A surface that interleaves carboxylates with hydrophobic side chains poses a double problem: a binder has to cover the nonpolar patches without leaving the neighboring charges buried and unpaired. The target, an FeS assembly SUF system protein from Ignavibacteriota (possibly one domain of it), presented such a surface along an acidic helix and the adjoining strands and loops.

Target sequence: MRINYKQQQLIDDLFDHIKKKYPEIILKNLDVSPDDPEHIWINVIADMDEDKEIEMMEYSAELEADLLLDYGYRISIMPENPNAVYC

Starting sequence of the 90-residue minibinder: NREKERIVEEFLERFRREMDEEAPDLDERMRESLIALFRRMVRRALERDDGDVEEFRRKLEAILELALDKMRSWLRRDRERLRRERRRRQ

Modelled complex:
């Protein structure tokens, strides 16, 4: 996975913006979409109920659209349930 | 711009259709939430748009792909969570 300096700046800014409103999220890692190698995922651990997770995703989606429209980069917050079990 | 508004509605219907094809048994609450998520993205694009119609369509195509990829990932993780919860309740 190759991330240029500008992409890293935008990734950090997006995560920090979401973290400010949802302080319980924890950065897990960065990944790429299996369907689109240019789509960067910011995987976050989100110990929150379903309603709050949905709210956070809707809020983030608006910011993600702004990043795409302003810079042409596809960068997304991707929550992971901390209770997920390896199957 | 009425043409761009029609295009937004076209993409909303397209998102619904693709979501229903990929996740036909999706919980109605989650379905409505994903539609609302995509609607926010395309409404944001319309608010900010200053280009011609073809440029606007290209932007909406990009947003659709972003939203569909996000949906697919979220659904995979949600289904893993639901399977675990059912095991615990038995």
């Amino acid at each position: 996975m190759r991330i240029n300096y500008k992409q890293q700046q935008l990734i950090d800014d997006l995560f920090d913006h979401i973290k400010k409103k949802y302080p319980e999220i924890i950065l897990k890692n960065l990944d790429v979409s299996p369907d689109d190698p240019e789509h960067i995922w910011i995987n976050v651990i989100a110990d929150m109920d379903e309603d709050k997770e949905i709210e956070m995703m809707e809020y983030s989606a608006e910011l993600e659209a702004d990043l795409l429209l302003d810079y042409g980069y596809r960068i997304s917050i991707m929550p992971e349930n901390p209770n997920a079990v390896y199957c | 711009n009425r043409e761009k508004e029609r295009i937004v509605e076209e993409f909303l219907e397209r998102f619904r259709r693709e979501m229903d094809e990929e996740a036909p048994d999706l919980d109605e609450r989650m379905r409505e939430s994903l539609i609302a998520l995509f609607r926010r993205m395309v409404r944001r694009a319309l608010e900010r748009d200053d280009g011609d119609v073809e440029e606007f369509r290209r932007k909406l195509e990009a947003i659709l792909e972003l939203a569909l990829d996000k949906m697919r990932s979220w659904l995979r993780r949600d289904r893993e969570r639901l399977r675990r919860e059912r095991r615990r309740r038995q």

All structures and outcomes were computed rather than measured, with each effect inferred by comparing predicted interfaces. Each variant was made from, and judged against, the parent sequence, meaning the best design at that point.

## Variant 1: R40D

R40D was predicted to be severely damaging. In binder helix 2, R40 had rested against target E58 and formed a salt bridge with target E62. With aspartate, the binder could not be placed reliably, probably because a negative charge now faced those glutamates.

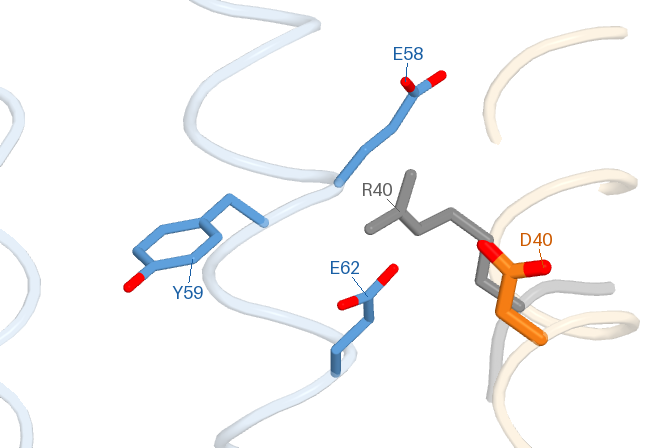
R40D near target E58, Y59 and E62, with the old side chain gray, the new one orange and target residues blue. The close-ups each come from a single predicted structure, whose polar contacts are dashed; a bond that most other predictions lack is treated as absent in the text.

## Variant 2: L37M and I63E

Together, L37M and I63E were predicted to impair binding. Binder L37, in helix 2, had touched target M57 and A61, whereas methionine reached only A61. In helix 3, I63E set a carboxylate against nonpolar target A65 and L69. Either the reduced packing or the misplaced charge could have been responsible.

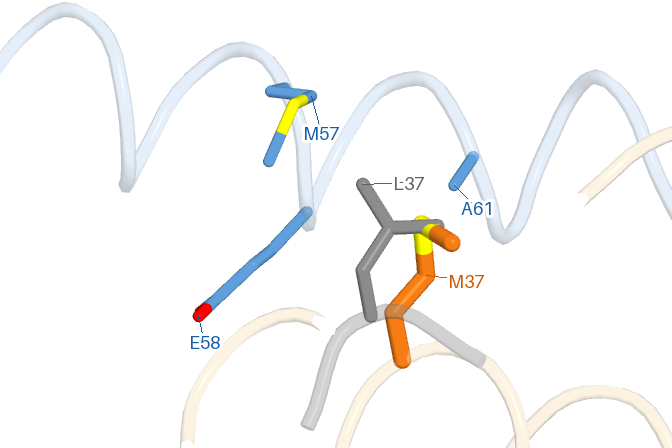
L37M beside target M57, E58 and A61.

## Variant 3: L37N and R48Q

The variant carrying L37N and R48Q was less likely to bind, by the model. Asparagine stayed against target M57 and A61 and hydrogen-bonded to the target E58 backbone, but brought a polar group to a nonpolar patch. Binder R48, in helix 2, had formed salt bridges with target D66 and D70 and touched target L69; glutamine offered only a hydrogen bond to D66.

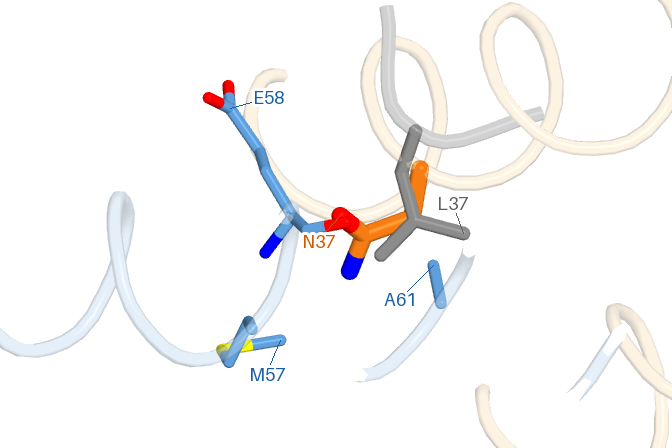
L37N with target M57, E58 and A61.

## Variant 4: R48S and R77G

Combining R48S with R77G was predicted to be very harmful. Binder R77, in helix 3, had hydrogen-bonded to target N43 and the backbone of target M78 and P79. Neither new residue kept a consistent contact, suggesting that anchors had been lost in separate parts of the interface.

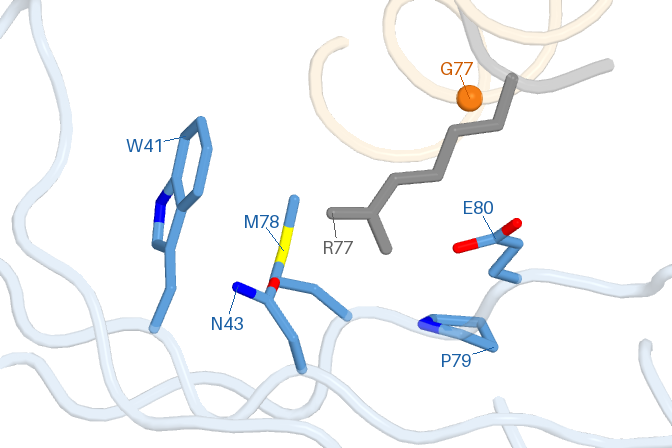
R77G near target N43, M78 and P79.

## Variant 5: A62I and R72H

A62I and R72H, both in helix 3, were jointly predicted to be harmful. Isoleucine packed against target L68 and histidine hydrogen-bonded to target D35, partners that the original residues had only grazed. These gains did not explain the outcome, although contacts were lost elsewhere, between binder L66 and target E64 and between binder W74 and target E53.

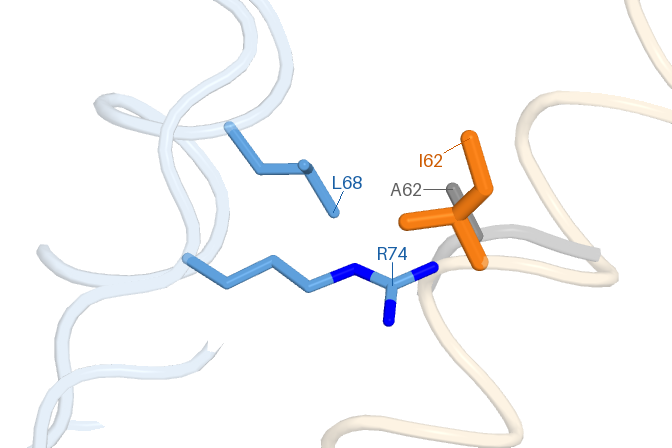
A62I beside target L68 and R74.

## Variant 6: L37F and R48S

With L37F and R48S, the design was much less likely to bind, by the model. Phenylalanine touched target A61 but not M57, serine gave up the salt bridges to target D66 and D70, and the binder shifted. The ring's bulk, the missing charge or both may have contributed.

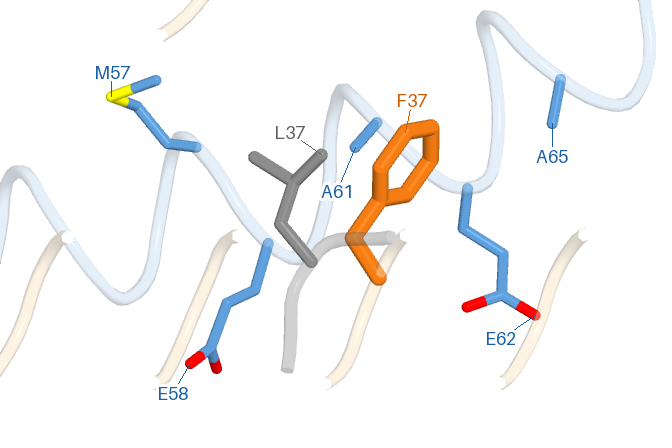
L37F among target M57, A61 and A65.

## Variant 7: W74E

W74E was predicted to be tolerated, without advantage, so the parent sequence stood. In helix 3, tryptophan had covered target E53, I54 and M57 and hydrogen-bonded to E53, while glutamate merely brushed M57. Despite its extensive contacts, the ring appeared dispensable in this background.

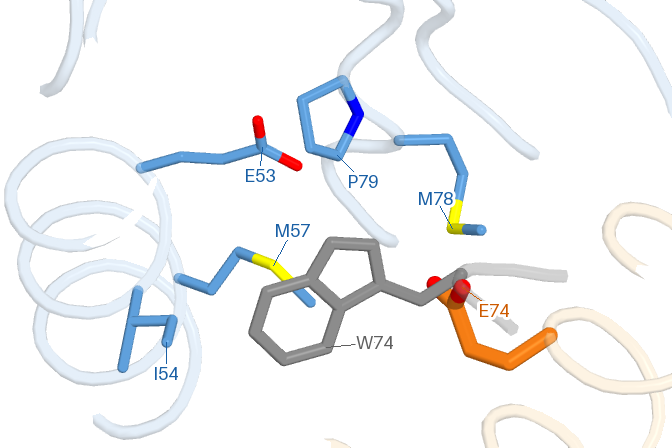
W74E near target E53, I54 and M57.

## Variant 8: M41I and R87K

M41I with R87K was predicted to be harmless, but was not retained. In helix 2, isoleucine preserved methionine's packing against target A61 and A65 and also reached target E62, suggesting that either hydrophobic residue could serve. Binder position 87, in helix 3, had no lasting target contact before or after.

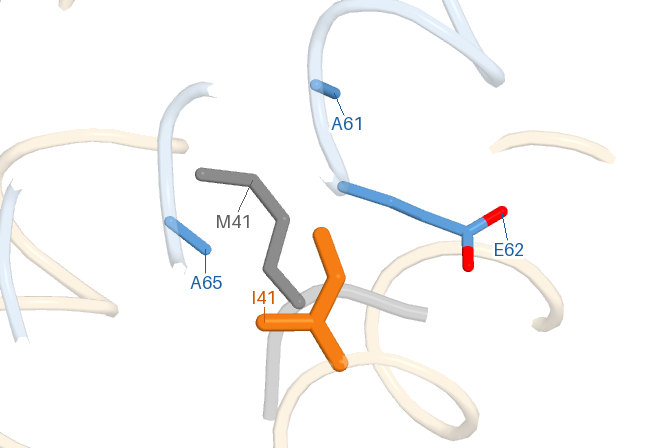
M41I with target A61, E62 and A65.

## Variant 9: K70M and E80Y

The replacements K70M and E80Y were predicted to impair binding greatly. In helix 3, binder K70 had formed a salt bridge with target E64 and a hydrogen bond to the target I77 backbone. Methionine made only nonpolar contacts, with target M57 and A61, and the binder moved. Because binder position 80 engaged the target in neither form, losing the lysine was the likelier cause.

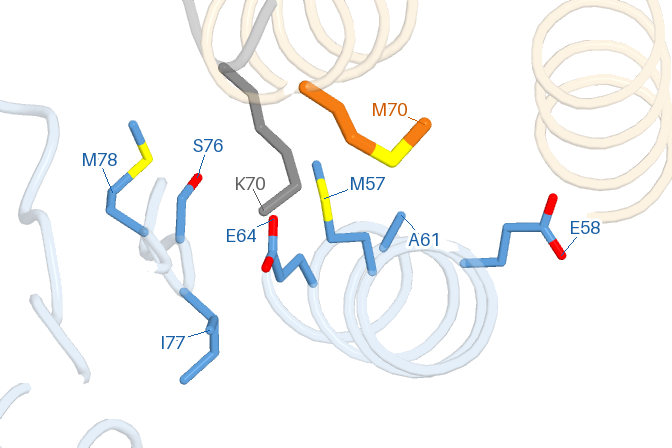
K70M among target M57, A61, E64 and I77.

## Variant 10: S33A and R48K

S33A with R48K was predicted to improve binding, and both entered the parent sequence. In helix 2, alanine lay against target I54 as serine had, and lysine preserved the salt bridges to target D66 and D70 and the packing against target L69. The nearly unchanged contacts did not explain the gain, though alanine's nonpolar character and preference for helices may have helped.

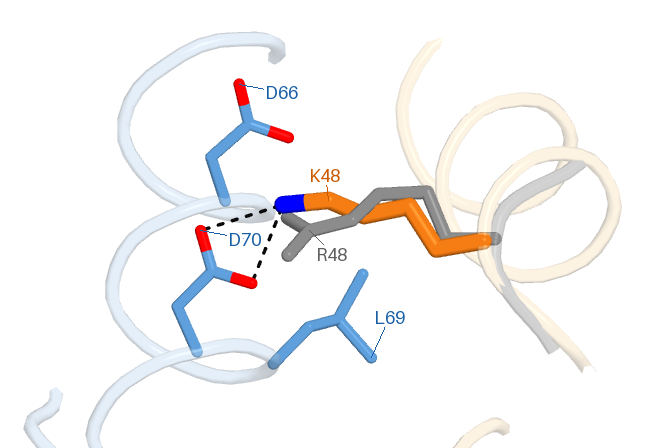
R48K beside target D66, L69 and D70.

## Variant 11: R44A and K59P

R44A and K59P left the design about as likely to bind, by the model, and were not kept. In helix 2, alanine gave up arginine's packing against target E62 and salt bridge to target D66. In helix 3, proline only skimmed target L69, where lysine had packed. Neither original side chain seemed essential.

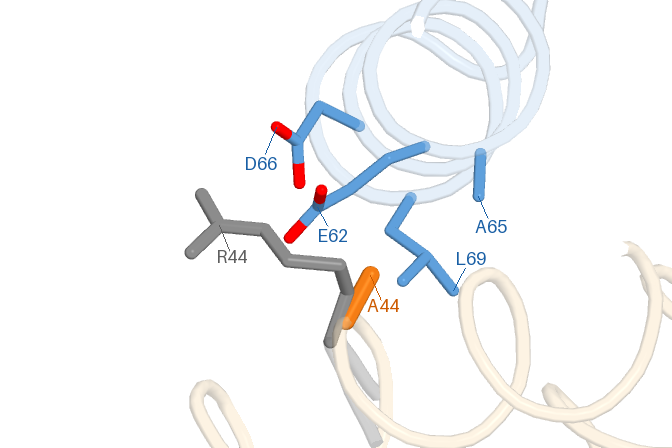
R44A near target E62, A65, D66 and L69.

## Variant 12: R40N and W74T

Pairing R40N with W74T was predicted to be damaging. Asparagine lost arginine's contact with target E58, and threonine lost the hydrogen bond to target E53 and most of the packing against target I54 and M57. The earlier single replacements pointed toward R40N as the cause, although they had been made in a different parent sequence.

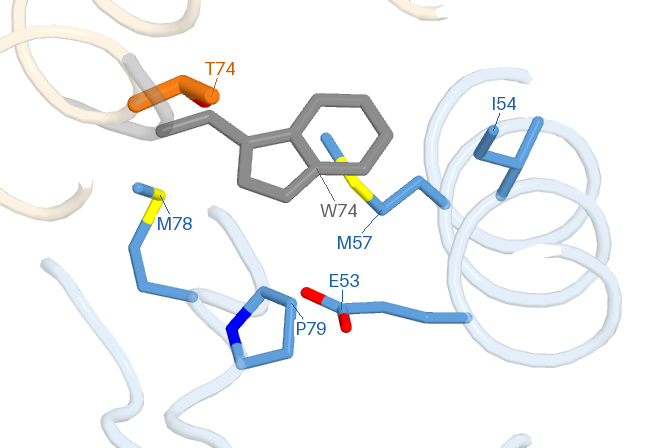
W74T with target E53, I54, M57 and M78.

## Variant 13: R44K and K70E

R44K with K70E was predicted to be highly damaging. Binder K44 maintained the salt bridge to target D66. Binder E70 hydrogen-bonded to target S76, but placed a negative charge beside target E64, formerly lysine's partner. Since binder position 44 had tolerated alanine, this charge reversal was the more plausible explanation.

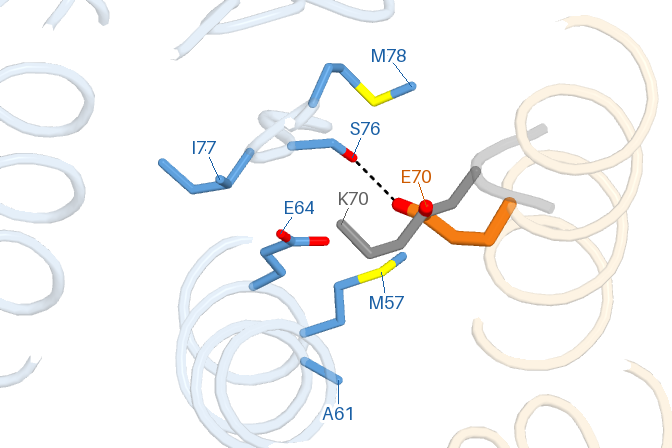
K70E near target E64, S76 and I77.

## Variant 14: S73V

S73V was predicted to be helpful and was carried forward. Like serine, valine in helix 3 lay against target W41 and M78, and its larger nonpolar surface probably suited them better. Salt bridges also appeared nearby, from binder R77 to target E80 and from binder R81 to target E53.

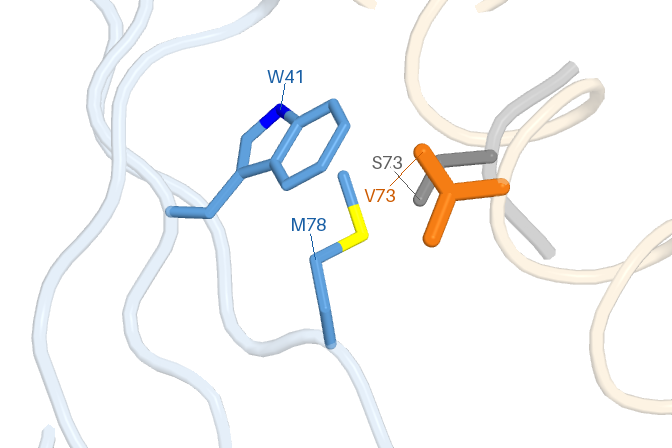
S73V beside target W41 and M78.

## Variant 15: D27P and R43G

D27P and R43G were together predicted to be advantageous and joined the parent sequence. In the loop before helix 2, aspartate had lacked a stable partner, whereas proline packed against target Y86 and C87. Binder E28 and R29 gained backbone hydrogen bonds with the target C87 backbone, and binder M30 met target Y86. Binder position 43, in helix 2, remained outside the interface. Proline may have shaped the loop to receive the target's C-terminal tail, but it was not tested alone.

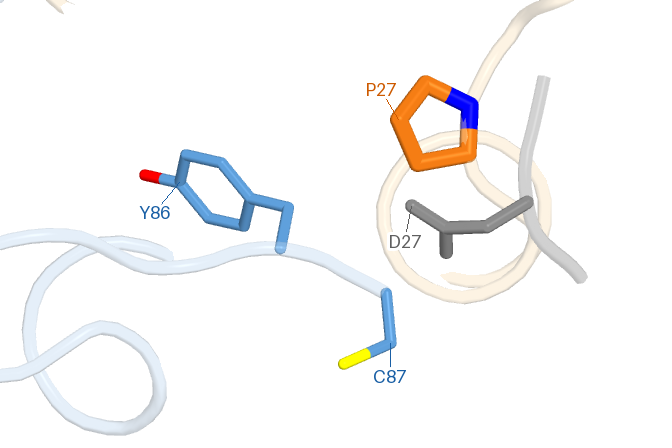
D27P with target Y86 and C87.

## Variant 16: M30F and R77F

By the model, M30F and R77F made binding less likely. In helix 2, binder F30 kept the contact with target Y86 and added target E50 and I54, but the neighboring backbone bonds to target C87 disappeared. Binder F77 found no lasting partner, forfeiting arginine's hydrogen bonds to target N43, M78 and P79. The added packing apparently did not offset these losses.

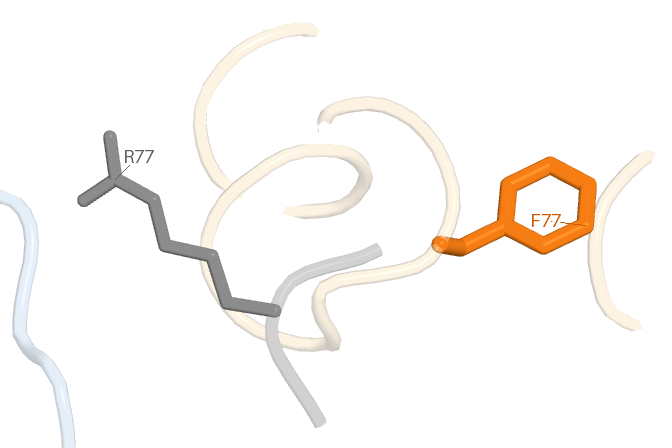
R77F, with the old binder laid onto the new pose and no target residue close enough to be drawn.

## Variant 17: M30W and L66Y

M30W with L66Y was predicted to impair binding severely. Tryptophan lay against target E50 and I54 instead of Y86, and the backbone bonds to target C87 were again lost. In helix 3, leucine had touched target E64; tyrosine also reached target H39, L68 and R74 and hydrogen-bonded to target E64, S76 and the I75 backbone. Release of the tail may have outweighed these additions, though neither replacement was isolated.

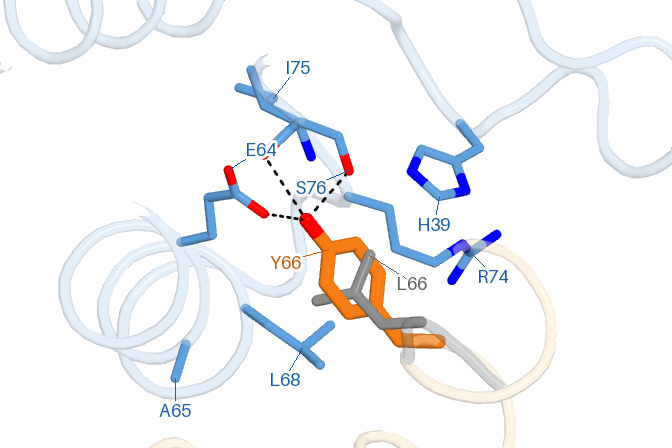
L66Y among target H39, E64, L68, R74 and S76.

## The final design and the target's preferences

Variant 15 was the best overall, carrying D27P, S33A, R43G, R48K and S73V. By the model, it was much more likely to bind than the starting design, and its interface was predicted with confidence.

Final sequence: NREKERIVEEFLERFRREMDEEAPDLPERMREALIALFRRMVGRALEKDDGDVEEFRRKLEAILELALDKMRVWLRRDRERLRRERRRRQ

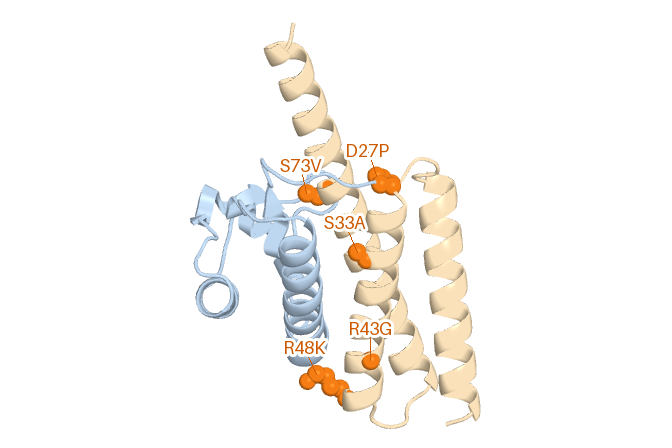
The final complex, with the target pale blue, the binder pale orange and side chains that differ from the start as orange spheres.

The predictions favored positive residues facing the acidic helix: binder R40 at target E58 and E62, binder K48 at target D66 and D70, and binder K70 at target E64. They also favored binder R77 as a hydrogen-bond donor to the target's strands. Nonpolar patches were best matched by modest hydrophobic side chains, namely binder A33, L37, V73 and either methionine or isoleucine at position 41, with binder P27 and M30 meeting the target's tail. Of these preferences, only those at positions 40 and 73 rested on single replacements.

Binder positions 44, 59 and 74 appeared more permissive. The predictions argued against acidic residues at binder positions 40 and 70 and, less directly, against removing the positive charge at 48, 70 or 77, replacing L37, or placing aromatic rings at position 30, even when new contacts formed.